# Mutations in a minibinder against ferrous iron transport protein A

The surface covered by the binder on ferrous iron transport protein A, from Bacillota, consisted of a largely nonpolar patch of strands and an adjoining loop that presented serine, proline and leucine. The binder, a helical protein of 87 residues, met it mainly through helices 1 and 4. All structures and outcomes described here were computed predictions, not laboratory measurements.

Target sequence: MIGLNKLKIGEEGLVTEASKNNRRLKDLGLVKGARVKCVLKSPLGDPSAYDICGAVVAIRKEDASSVKVEVL

Starting binder sequence: SDEEPLKVALENVRFMIKKVKNKKAAEELRELIKKYKKKEASLENMLELQKEVVKIIEKHKEPDELIKGLVDFLKMEIEEIEKKLNQ

Computed backbone of the complex, before any changes:
């Protein structure tokens, strides 16, 4: 189980723990049992882009780390 | 070291090649990787690489919604890099 920010480009994760304090991540679909894929990383180091429910969403490292995933 | 900007940008392009459906676009992106993988890691080279990627994708009118989202992300990154270069 790792923070969402640890997914490498092209890796998919299964959400095991939603963020406790960030309701917007839950509203985006990052809830327990959801699938999420890292699709791009900023060459500047932050943010990364994720495919969540068919949408590409940019999420900063500090926010992404509050979501736990199992790498599939 | 592990997060050298040009290497990250090239990994992004490798992922995009896997998703692009237009074979000509994929071929042009592969040639772009060959051109840039030997260049110095600099903001200028990274900026030009990302601009060329966007140009190639838009030229070939990729219909994939995922690719459109990736292009939007690259455009935001292009703006951030340009800000850094303008000091």
């Amino acid at each position: 189980m790792i923070g969402l920010n640890k997914l490498k480009i092209g890796e998919e994760g299964l959400v095991t723990e939603a963020s406790k304090n960030n309701r917007r991540l839950k509203d985006l679909g990052l809830v327990k049992g959801a699938r999420v894929k890292c699709v791009l990383k900023s060459p500047l180091g932050d943010p990364s882009a994720y495919d969540i429910c068919g949408a590409v969403v940019a999420i900063r490292k500090e926010d992404a780390s509050s979501v736990k995933v199992e790498v599939l | 070291s592990d997060e050298e900007p040009l290497k990250v940008a090239l990994e992004n392009v490798r992922f995009m090649i896997k998703k692009v459906k237009n074979k000509k676009a994929a071929e042009e992106l592969r040639e772009l990787i060959k051109k840039y993988k030997k260049k110095e890691a600099s903001l200028e080279n990274m900026l030009e690489l990302q601009k060329e990627v966007v140009k190639i994708i838009e030229k070939h009118k990729e219909p994939d919604e995922l690719i459109k989202g990736l292009v939007d992300f690259l455009k935001m990154e292009i703006e951030e890099i340009e800000k850094k270069l303008n000091q």

Each variant was made by mutating the best design so far and was compared with that design.

## I81L

Binder I81, in helix 4, rested against L44 of the target loop. Its mutation to leucine was predicted to be highly unfavorable, and the starting design was retained. L81 still met target L44, so the contacts did not explain the loss, although the branching of the side chain may have mattered.

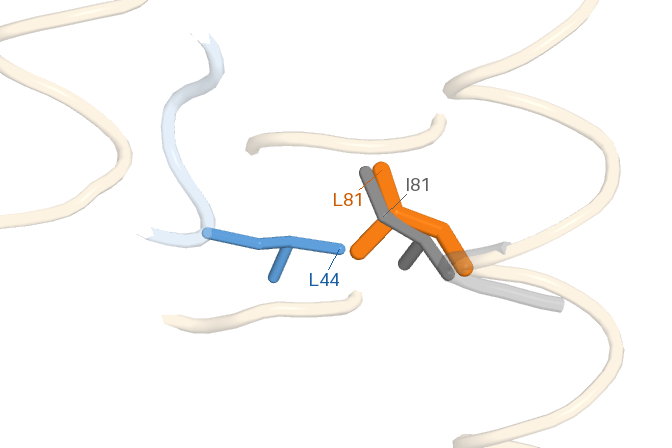
I81L beside target L44, with the old side chain in gray, the new one in orange and the target in blue. Only one of the repeated predictions is pictured each time, with dashes for its possible hydrogen bonds; the text goes by what most predictions agree on, which may be fewer bonds.

## F73S

F73, in helix 4, lay against target L40, K41, S42, P47, S48, A49 and A58. The serine variant was predicted to bind far less strongly than the starting design. It could not be placed reliably on the target, which suggested that a small polar group could not replace a ring bridging strands and loop.

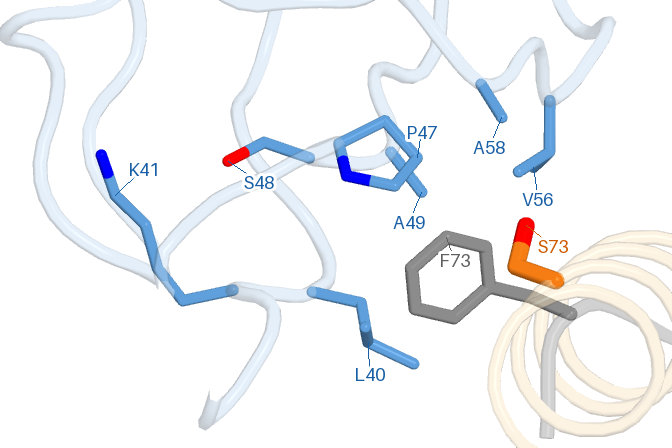
F73S among target L40, K41, P47, S48, A49, V56 and A58.

## V8P/M16Q/L70V

In helix 1, V8 contacted target K41 and P43, and M16 grazed target L40; in helix 4, L70 covered target V39, L40 and V56. The variant was modelled as a far looser binder. P8 kept only target P43, V70 kept only target L40, and Q16 remained marginal, while binder P5 lost target P43. Proline may have distorted the helix and valine may have been too short, but their effects were not separated.

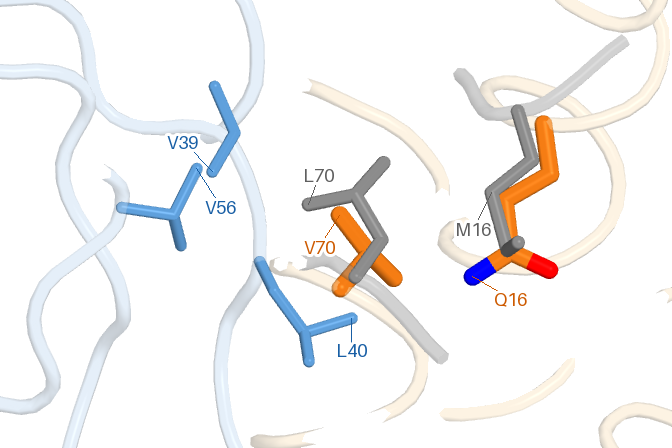
L70V and M16Q with target V39, L40 and V56.

## E80F

E80, in helix 4, only brushed target L44. The prediction marked the phenylalanine variant as a much worse binder. F80 engaged target L44 and binder L66 reached target V39, but binder L70, F73 and K84 lost target V56, K41 and L44, respectively. The bulky ring possibly made its contact by shifting the rest of the helix.

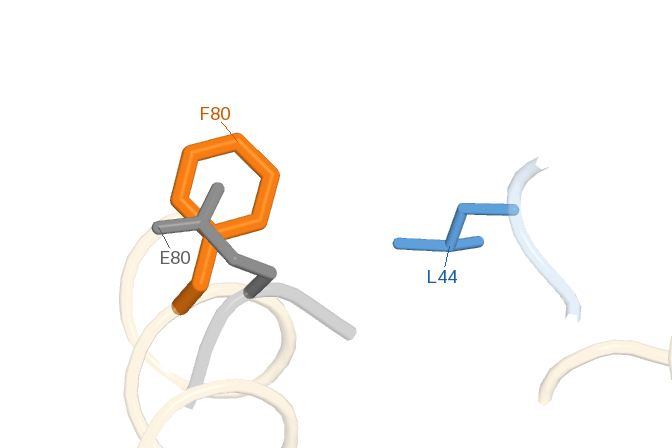
E80F beside target L44.

## K84I

K84, near the end of helix 4, also leaned on target L44. With isoleucine there, binding was expected to fall. The contact persisted and offered no explanation, though a flexible lysine with a charged tip may have better suited the edge of the interface.

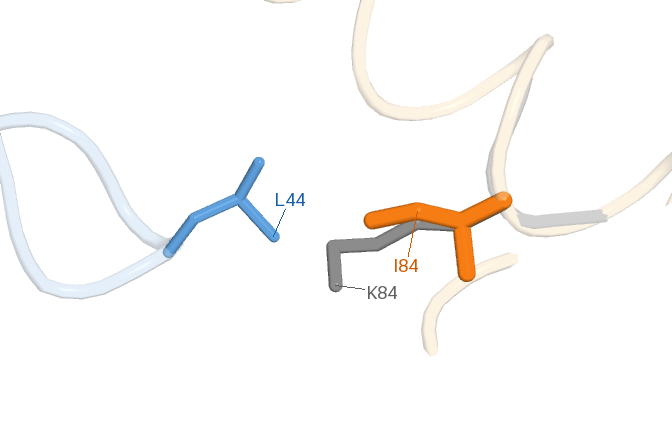
K84I beside target L44.

## E11I/K19Y/F73Y

In helix 1, E11 skimmed target I9 and K19 lay near the like charge of target K37, while F73 spanned strands and loop. Following these mutations, the modelled complex showed severely impaired binding. Y19 formed a hydrogen bond to target K37, and I11 stayed peripheral. Y73 bonded to the backbone of target P47 but lost target K41, S42 and S48, and binder L70, E77 and K84 also lost packing. Accommodating the hydroxyl may have displaced helix 4, although F73Y was not tested alone.

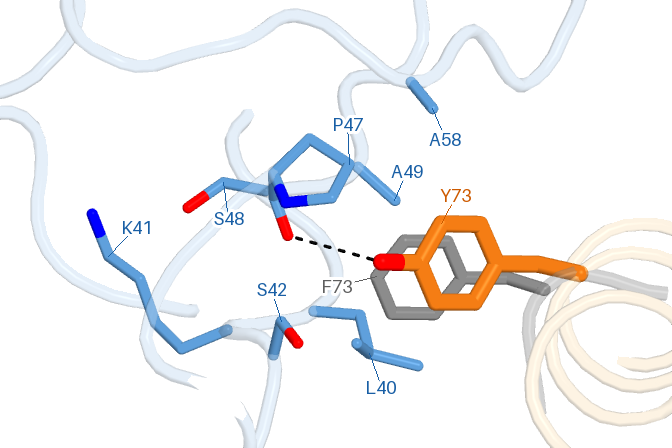
F73Y among target L40, K41, S42, P47, S48, A49 and A58.

## I56L/E65K/L70M

Binder I56 (helix 3) and E65 (helix 4) had no stable contact with the target, whereas L70 covered target V39, L40 and V56. The combination was predicted to be favorable and became the best design so far. M70 held target V39 and L40 without V56, and binder L56 and K65 made no lasting contact. Binder M16 settled onto target L40, while A9 and L74 drew back from target P43 and L40, respectively. Flexible methionine may have let the helices seat better, but the gain could be assigned only to the mutations together.

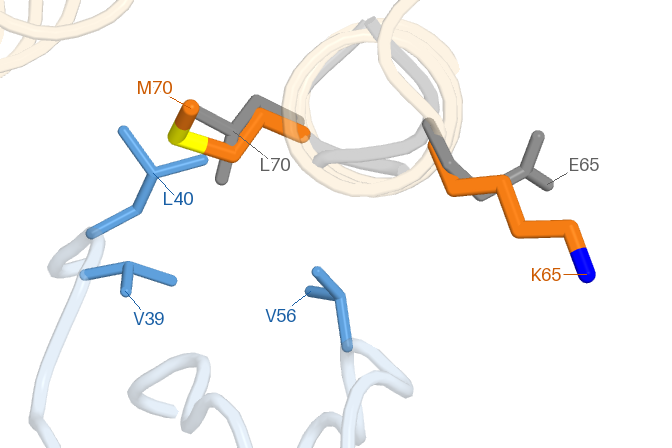
L70M and E65K with target V39, L40 and V56.

## N12Q/M46I/M70L

N12, in helix 1, touched target L40 and hydrogen-bonded to the backbone of target K41. M46, in helix 3, met target P43, and M70 covered target V39 and L40. The variant was predicted to bind far less strongly than the best design so far. These contacts survived, with Q12 adding target P43 and L70 regaining target V56. Despite other gains, binder F15, M16 and F73 lost target G10, L40 and K41, respectively. The longer amide or the return to leucine may have altered how the helices sat.

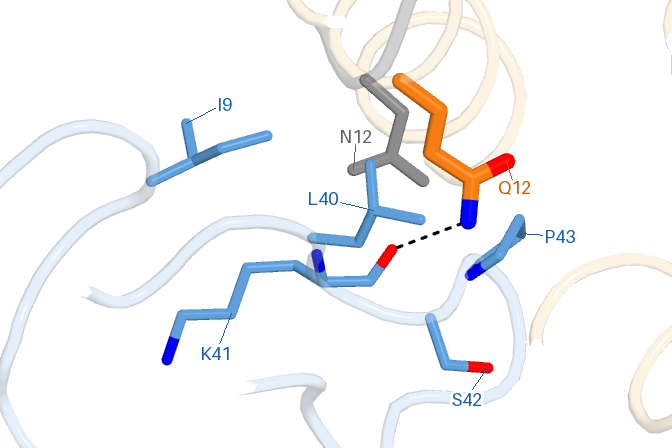
N12Q with target I9, L40, K41, S42 and P43.

## F15Y

F15, in helix 1, lay across target I9, G10, K37 and V39. The tyrosine variant was modelled as about as tight a binder as the best design so far, and was not adopted. Y15 retained all but target K37, suggesting that this site had room for a hydroxyl but gained nothing from it.

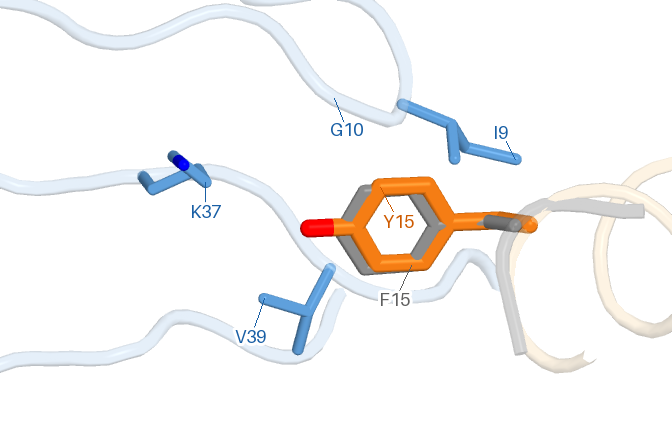
F15Y with target I9, G10, K37 and V39.

## N12D

N12, which contacted target L40 and bonded to the backbone of target K41, was replaced by its acidic counterpart. The prediction indicated a worse binder. D12 kept both interactions and added packing against target K41, and binder A9 regained target P43. The contacts did not account for the decline; the cost of partly burying a charge was one possible cause.

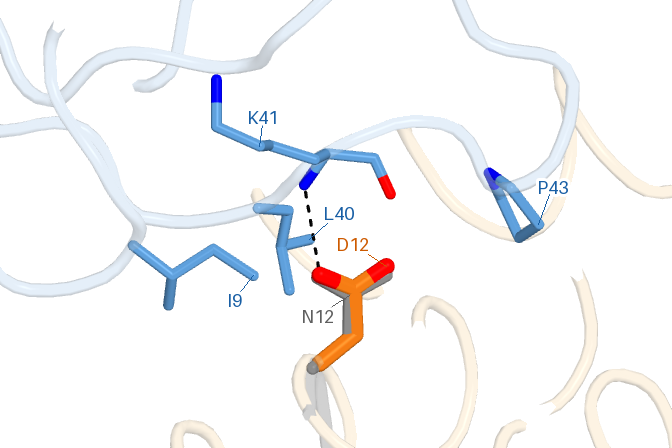
N12D with target I9, L40, K41 and P43.

## P5I/M70I/F73W

P5, early in helix 1, met target P43, M70 covered target V39 and L40, and F73 bridged strands and loop. For this variant, binding was expected to fall sharply. I5 and I70 kept their partners, but W73 lost target K41 and S48. Binder L66 gained target V39, whereas M16, E77 and K84 lost packing against target L40, S42 and L44, respectively. The indole may have been too large, though the other mutations could have contributed.

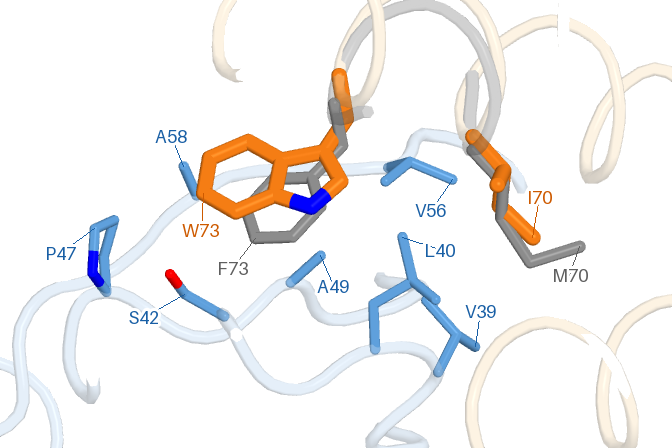
F73W and M70I with target V39, L40, S42, P47, A49, V56 and A58.

## A9L/Q50I/M70P

Binder A9 (helix 1) and Q50 (helix 3) lightly touched target P43, and M70 rested on target V39 and L40. After mutation, the computed complex showed greatly impaired binding. L9 engaged target P43, I50 had no stable partner, and P70 reached only target V56. Binder F15 slid from target I9 and G10 toward L40, which binder M16 lost. Proline, lacking a backbone hydrogen-bond donor, plausibly disturbed helix 4.

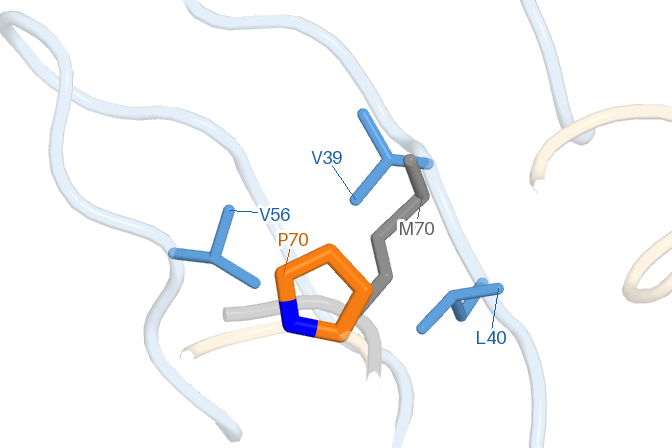
M70P with target V39, L40 and V56.

## N12W/M46I/M70L

N12 bonded to the backbone of target K41, M46 met target P43, and M70 covered target V39 and L40. Their joint mutation was predicted to be highly unfavorable, and no dependable binding arrangement emerged. Because the same companion mutations had allowed a defined complex with Q12, tryptophan was probably too bulky for position 12.

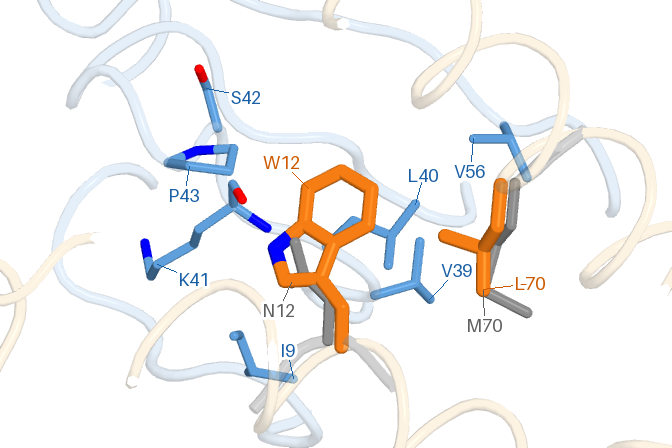
N12W and M70L, overlaid on the earlier design's pose, with target I9, V39, L40, K41, S42, P43 and V56.

## P5G

Binder P5 sat against target P43 near the start of helix 1. The glycine variant was predicted to bind more strongly and became the best design so far. G5 only grazed target P43, which binder A9 now contacted and binder M46 released. Removing the rigid ring may have allowed helix 1 to settle more comfortably against the loop.

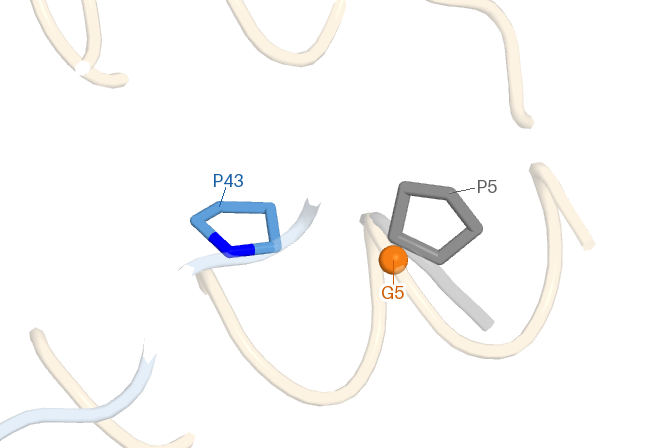
P5G beside target P43.

## K65Y

K65, early in helix 4, made glancing contact with target G54. The tyrosine variant was modelled as a binder of similar strength and was not carried forward. Y65 lay against target D51 and G54 and hydrogen-bonded to the former, while binder L66 reached target V39. These peripheral interactions perhaps did little more than replace those with water.

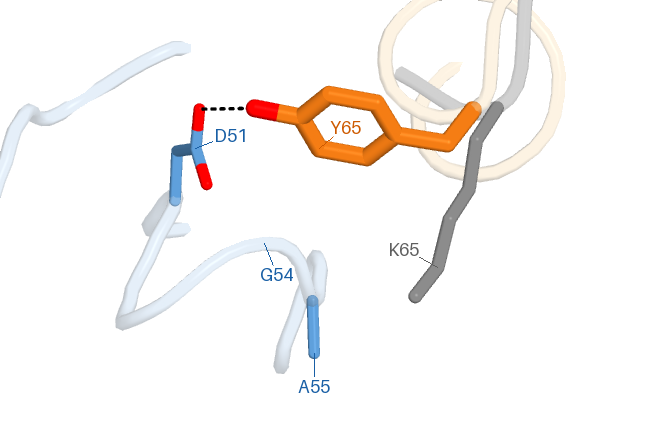
K65Y with target D51, G54 and A55.

## L74I

L74, in helix 4, scarcely reached target L40. The prediction rated isoleucine a roughly neutral change, and leucine was retained. I74 engaged target L40 as binder M16 lost it, so one contact may have offset the other.

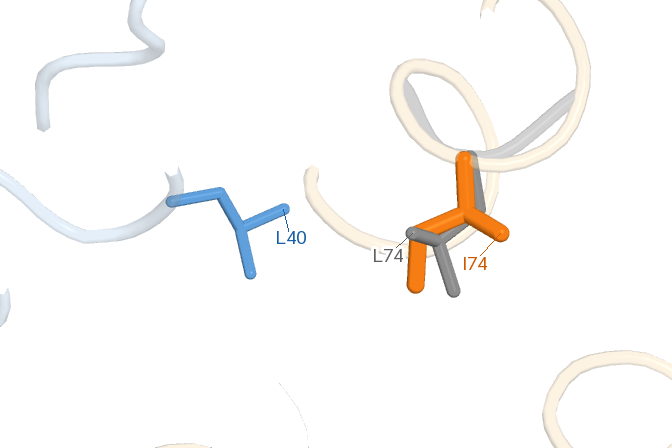
L74I beside target L40.

## G5A/K19T/F73Y

G5 grazed target P43, K19 lay near target K37, and F73 occupied its site between strands and loop. Binding was expected to fall steeply with these mutations. T19 removed the like-charge pairing but made no stable contact. Binder A5 and M46 engaged target P43 in place of A9, and M16 lost target L40. Y73 bonded to the backbone of target S42 and P47 but again lost target K41 and S48, suggesting that hydrogen bonds were a poor substitute for the fit of phenylalanine.

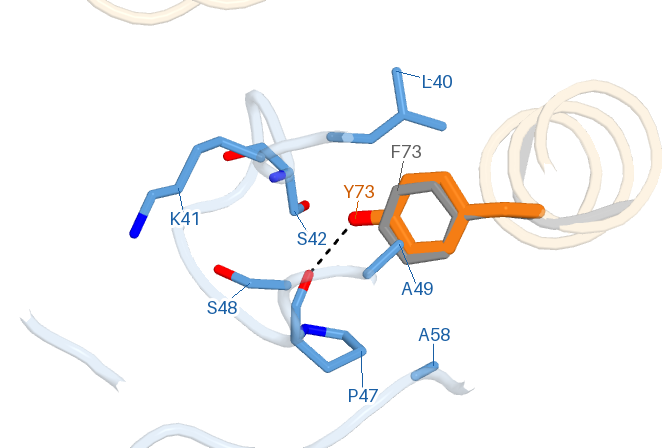
F73Y with target L40, K41, S42, P47, S48, A49 and A58.

## V8L/A9G/N12D

Along helix 1, V8 met target K41 and P43, A9 met target P43, and N12 engaged target L40 and the K41 backbone. Following these mutations, the modelled complex showed impaired binding, and the variant was set aside. L8 kept its partners, G9 nearly lost target P43, D12 added packing against target K41, and binder L74 gained target L40. N12D had been unfavorable alone and may have explained much of the decline.

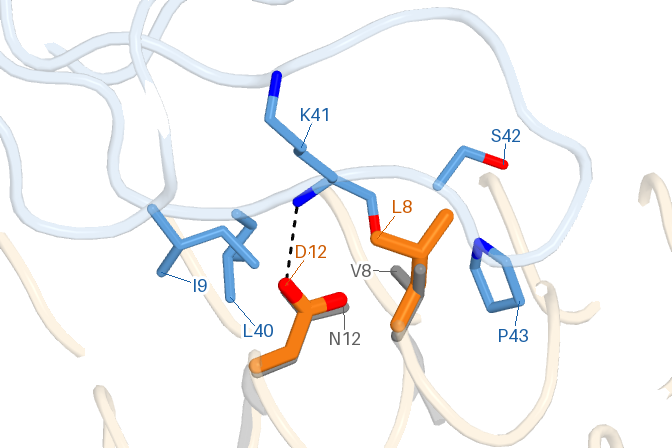
V8L and N12D with target I9, L40, K41, S42 and P43.

## P5G/I56L/E65K/L70M

The best design overall combined I56L/E65K/L70M with P5G. It was predicted to bind far better than the starting design, and its interface was modelled with confidence.

Final binder sequence: SDEEGLKVALENVRFMIKKVKNKKAAEELRELIKKYKKKEASLENMLELQKEVVKLIEKHKEPDKLIKGMVDFLKMEIEEIEKKLNQ

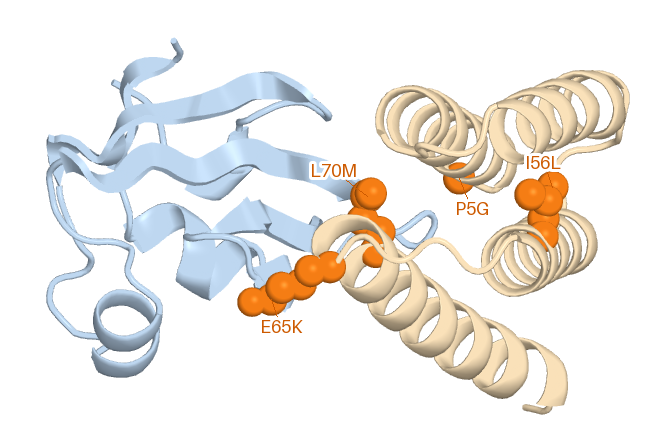
The final complex, with the target in pale blue, the binder in pale orange and side chains that differ from the start as orange spheres.

The predictions favored a binder that covered target V39, L40 and the neighboring loop with closely fitting, mostly nonpolar side chains. Phenylalanine at binder position 73 appeared to anchor the interface, supported by a small neutral amide at 12 that bonded to the target backbone and an aromatic ring, phenylalanine or tyrosine, at 15. Glycine was preferred to proline at 5, with V8 and A9 meeting target P43. Methionine was favored at 70, although only in combination with other mutations. Further along helix 4, E77 bonded to target S42, and I81 and K84 suited target L44 better than their replacements.

The predictions disfavored serine at binder position 73, aspartate at 12 and phenylalanine at 80. Variants with larger rings at 73, larger side chains at 12 or proline at 8 or 70 also fared poorly, though each carried other mutations. Added contacts at 65 and 74 brought no predicted benefit, so preserving the fit of the central residues appeared to matter more than extending the interface.